The binder covers a mostly helical surface of its target, a Mor transcription activator domain-containing protein from Bacillota. That surface mixes aliphatic and aromatic side chains with charged ones. All structures and binding outcomes here are computed, not measured.

Target sequence: MGYKNGRDVLPRELLRELQKYIQGELVYIPKEGTARAGWGENNGTRSELRKRNHEIYHRYTNGAKIEELVSRYHLSEDSIRKIIVKTSHEQTC

Starting sequence of the 86-residue minibinder: SNKEIAIIRIRNIIKTADLPQDLKDILYKTVEILDKRDYFSSKEKNKIQDGLLKILNTVMKMPGVSKSGKRALAEIVMLLMDLLDQ

Each trial edits the parent sequence, meaning the best design so far. Residues belong to the binder unless marked as the target's.

The first trial, D50Y + M78Y, gives a much poorer predicted binder. In the parent sequence, D50 on helix 3 forms a salt bridge with target R81, and M78 on helix 4 rests against target V85 and H89. The variant cannot be placed reliably on the target. Losing the charge pair or trading flexible methionine for a rigid ring could each be responsible.

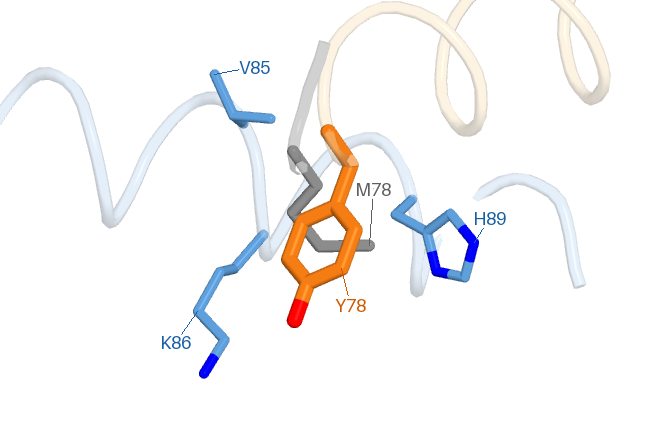
M78Y, with the old side chain gray, the new one orange, and target V85, K86 and H89 blue. The close-ups each come from a single predicted structure, whose polar contacts are dashed; the description keeps to bonds found in a majority of the models.

A74V makes a poorer predicted binder. Alanine, on helix 4, touches target H89, while valine also reaches target S88, and I26 picks up target E17. Added contact need not mean better fit: the branched side chain may crowd this spot.

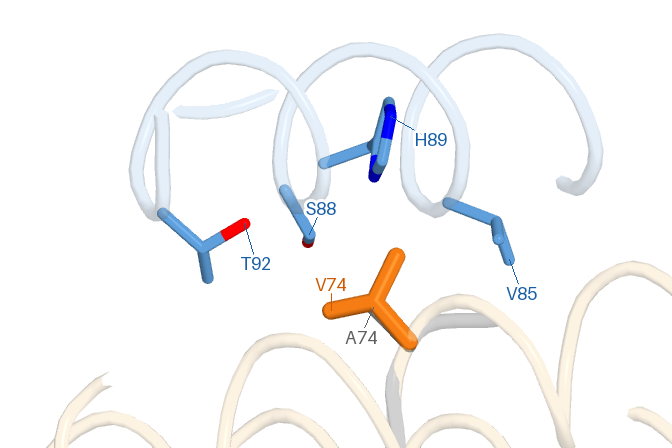
A74V near target V85, S88, H89 and T92, with the old binder overlaid on the new pose.

With K29D + A74K, the design is a far poorer predicted binder, and its placement is uncertain. K29, on helix 2, had no consistent partner, whereas A74 lay against target H89. A long, charged lysine may fit badly there, though the charge reversal at position 29 could also contribute.

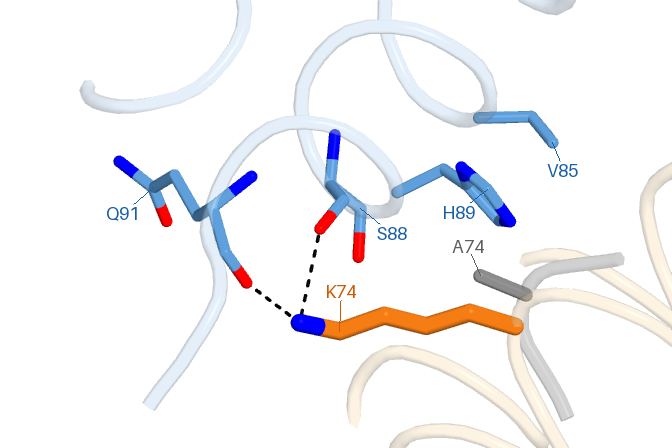
A74K beside target V85, S88, H89 and Q91.

E44F leaves the design about as good a predicted binder as before. The glutamate on helix 3 had no regular contact, and phenylalanine meets target I22. This hydrophobic contact brings no evident benefit, and the edit is dropped.

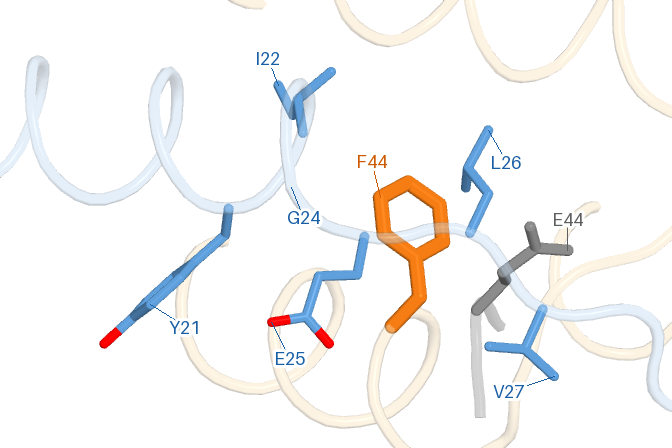
E44F with target Y21, I22, L26 and their neighbors.

L53A yields a much poorer predicted binder. Leucine on helix 3 lies against target Y60 and R81, whose ring and long carbon chain both offer nonpolar surface. With alanine, no dependable binding arrangement emerges, probably because a methyl group leaves too much of that space empty.

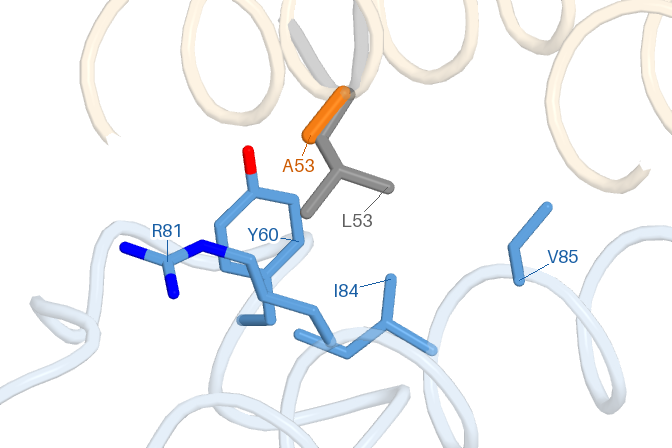
L53A overlaid on the earlier pose, among target Y60, R81, I84 and V85.

L53V + M62E produces a better predicted binder and becomes the parent sequence. Valine keeps the contacts with target Y60 and R81 and adds target I84, as the binder shifts and N57 leaves target T61. Position 62, in a loop, has no consistent contact before or after. A compact hydrophobic fit at position 53 is a plausible explanation, but neither edit is tested alone.

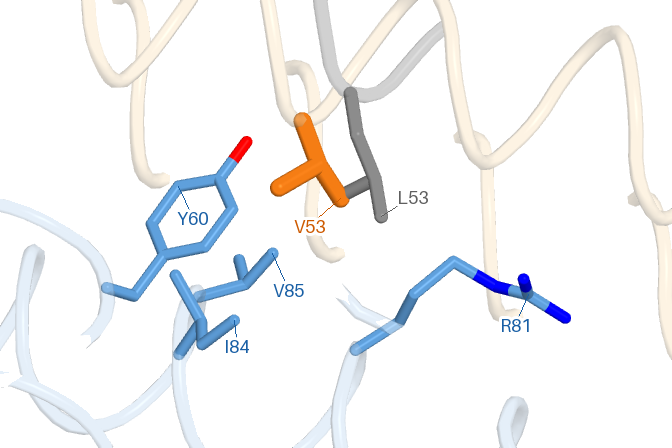
L53V among target Y60, R81, I84 and V85.

E44P + A74L results in a far poorer predicted binder, with no trustworthy placement. E44 had no regular partner, but proline can disrupt a helix. Leucine may also be too bulky where A74 met target H89. The two effects cannot be separated.

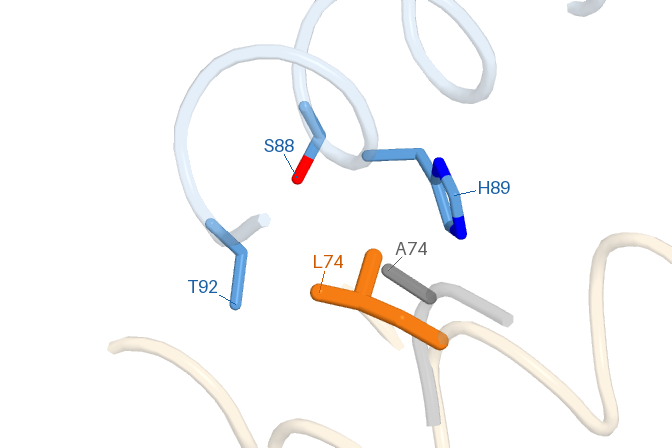
A74L beside target S88, H89 and T92.

I26T gives a better predicted binder and is carried forward. Isoleucine on helix 2 touched target L18, while the smaller, more polar threonine has no persistent contact in this model. The binder repositions, but the contacts do not explain the gain.

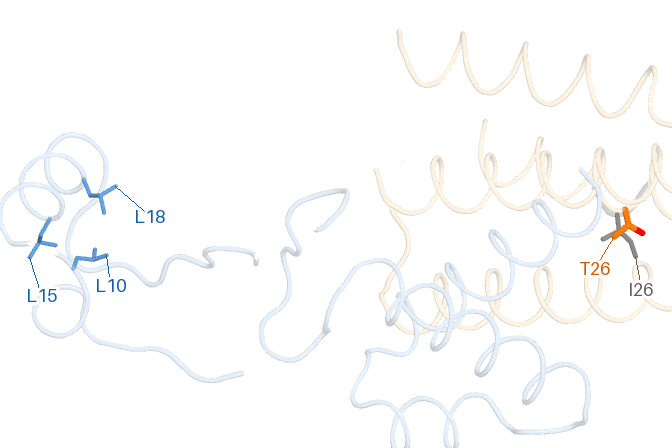
I26T with target L10, L15 and L18.

The L56V + D85L variant is a much poorer predicted binder. On helix 3, the shorter valine keeps target V85 but loses target S88. On helix 4, leucine touches target D78, removing a like-charge pairing there but also the salt bridge to target K82. Hydrogen bonds from Q49 to target R81 and from K61 to the backbone of target T61 disappear too. New contacts with target H89 and C93 apparently fail to compensate, and either edit could be at fault.

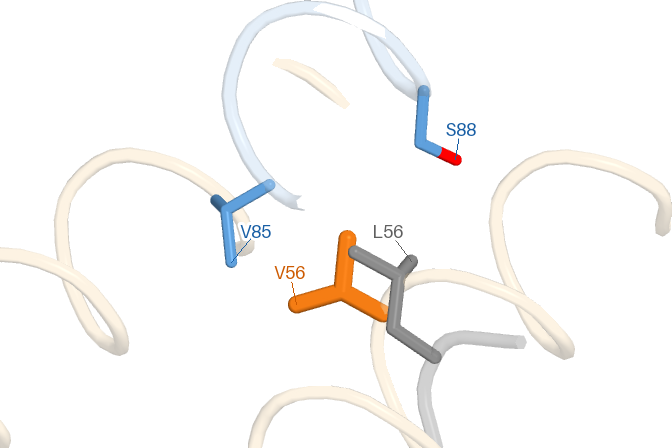
L56V beside target V85 and S88.

V77I results in a poorer predicted binder. Both side chains, on helix 4, touch target V85. Elsewhere, Q49 switches its hydrogen bond from target R81 to target D78, R71 gains target C93, and A74 gains target S88. The extra carbon may disturb an already close fit.

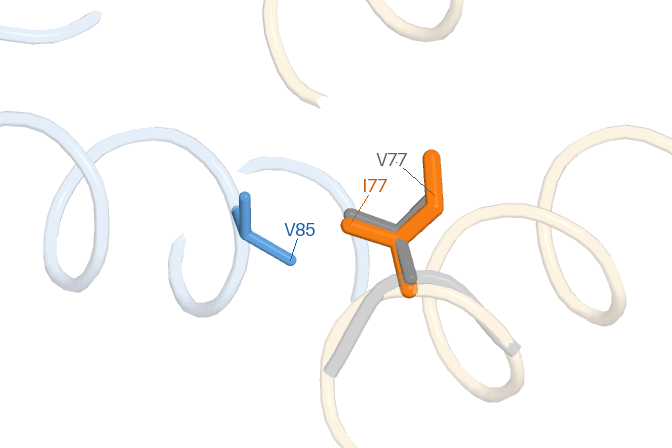
V77I beside target V85.

With Q49K, the design is a better predicted binder, and the edit joins the parent sequence. Glutamine on helix 3 hydrogen-bonded to target R81. Lysine still lies along that arginine, despite their like charges, and forms a salt bridge with target D78. The binder shifts, bringing D22 into hydrogen bonding with target Y21, while losses include the salt bridge from D85 to target K82. The new polar interactions seem to outweigh these costs.

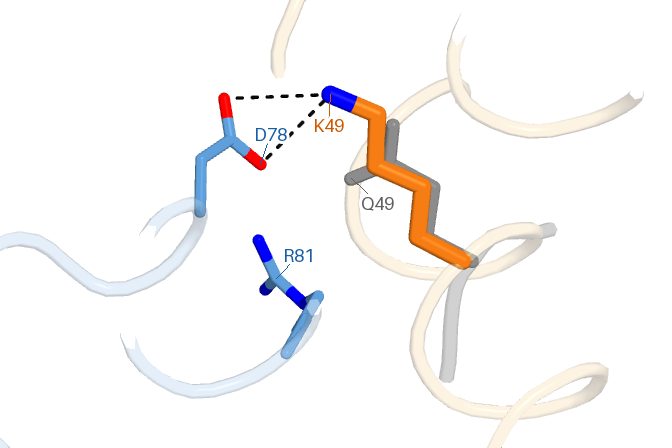
Q49K with target D78 and R81, the old binder overlaid on the new pose.

D22A makes a poorer predicted binder. Aspartate on helix 2 rested against target Y21, with both side-chain and backbone hydrogen bonding, whereas alanine only grazes target L15. As the binder moves, L23 also loses target Y21, although K47 reaches it and T30 and I33 meet target I22. This suggests that the hydrogen bonding holds helix 2 in a favorable position.

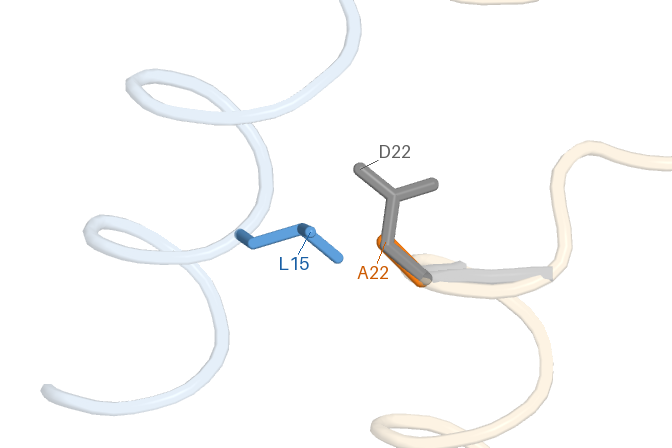
D22A near target L15, with the old binder overlaid on the new pose.

The M60H variant is a poorer predicted binder. Methionine on helix 3 lay across target S88 and T92, while histidine instead hydrogen-bonds to target Y57. The binder moves, and D22 loses target Y21. A flexible nonpolar chain appears to suit this site better than a polar ring.

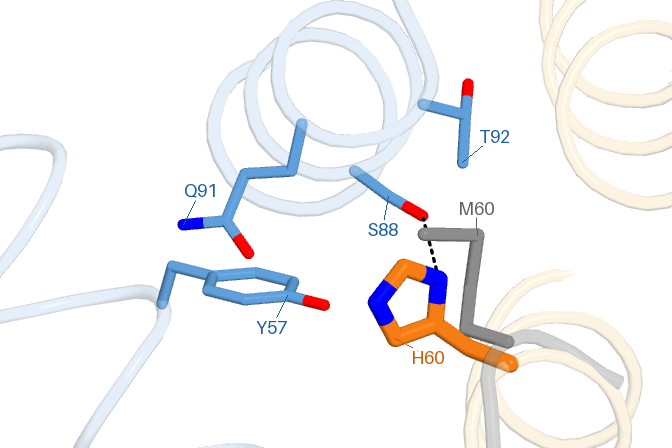
M60H among target Y57, S88, Q91 and T92.

V53Y turns the design into a far poorer predicted binder. Valine nestled against target Y60, R81 and I84, but with tyrosine the binder finds no convincing position. The large, hydroxyl-bearing ring probably overfills a space that accepts valine or leucine.

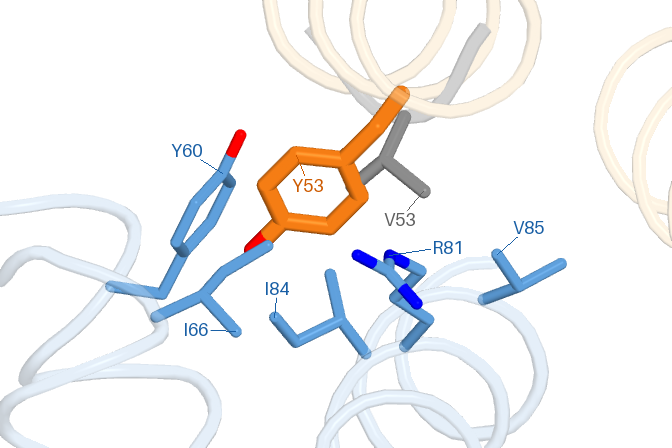
V53Y overlaid on the earlier pose, among target Y60, I66, R81, I84 and V85.

E44L + M60G gives a much poorer predicted binder. Leucine removes a negative charge that by now sits near target D8, but finds no lasting partner. Glycine gives up target S88 and T92, and in the shifted complex D22 loses a hydrogen bond to target Y21. Lost packing and glycine's tendency to loosen helices are plausible causes, though E44L may share the blame.

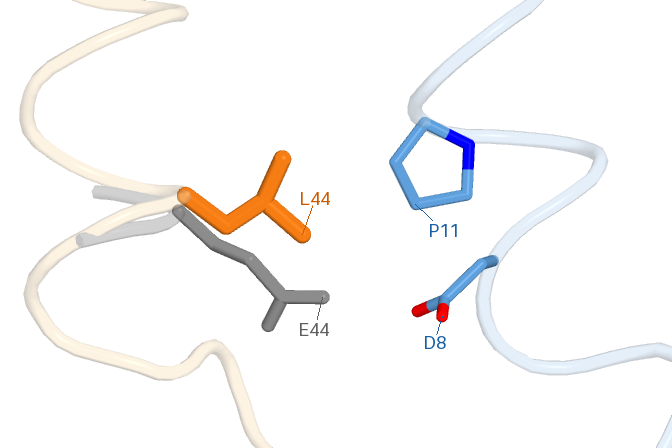
E44L near target D8 and P11.

From M60A + E62R comes a far poorer predicted binder. Alanine merely brushes target Y57 in place of methionine's contacts with target S88 and T92, and arginine loses the faint contact E62 had with target Q23. The binder shifts and D22 again parts from target Y21. This fits a need for methionine's reach, but the charge reversal may matter too.

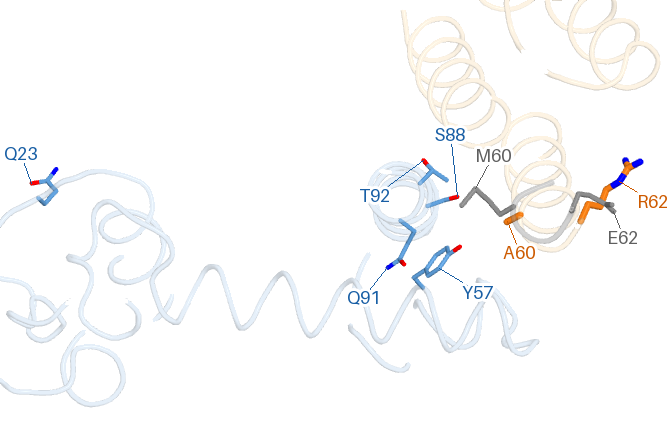
M60A + E62R with target Q23, Y57, S88, Q91 and T92.

The best design overall carries I26T + Q49K + L53V + M62E. It is a far better predicted binder than the starting design, and its interface is modelled with confidence.

Final sequence: SNKEIAIIRIRNIIKTADLPQDLKDTLYKTVEILDKRDYFSSKEKNKIKDGLVKILNTVMKEPGVSKSGKRALAEIVMLLMDLLDQ

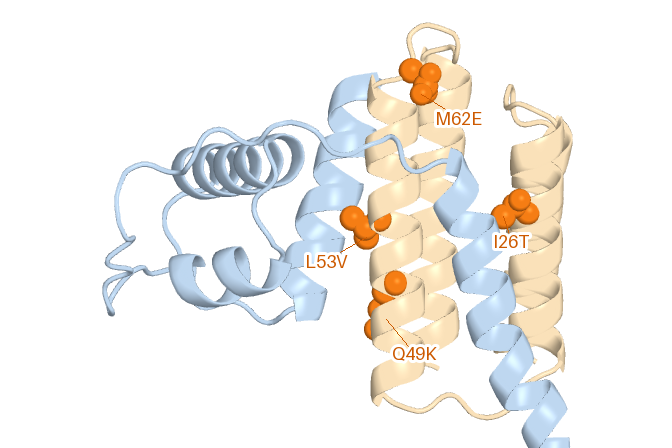
The whole final complex, with the target pale blue, the binder pale orange, and side chains that differ from the start as orange spheres.

Against this target, the predictions favor closely fitted nonpolar side chains on helices 3 and 4. Position 53 suits a medium-sized aliphatic residue, such as valine, against target Y60, R81 and I84, and tolerates neither alanine nor tyrosine. Position 60 prefers methionine's reach across target S88 and T92. Alanine at 74, facing target H89, and valine at 77, facing target V85, are best not enlarged.

Around this core, the models favor lysine at 49 for target D78, a hydrogen-bonding aspartate at 22 for target Y21, and threonine at 26, which ends up against target E17 and L18. D50, L56, M78 and D85 look worth keeping, though each is tested only alongside another edit. Above all, the predictions argue against hollowing out the core or adding bulk just to gain contacts.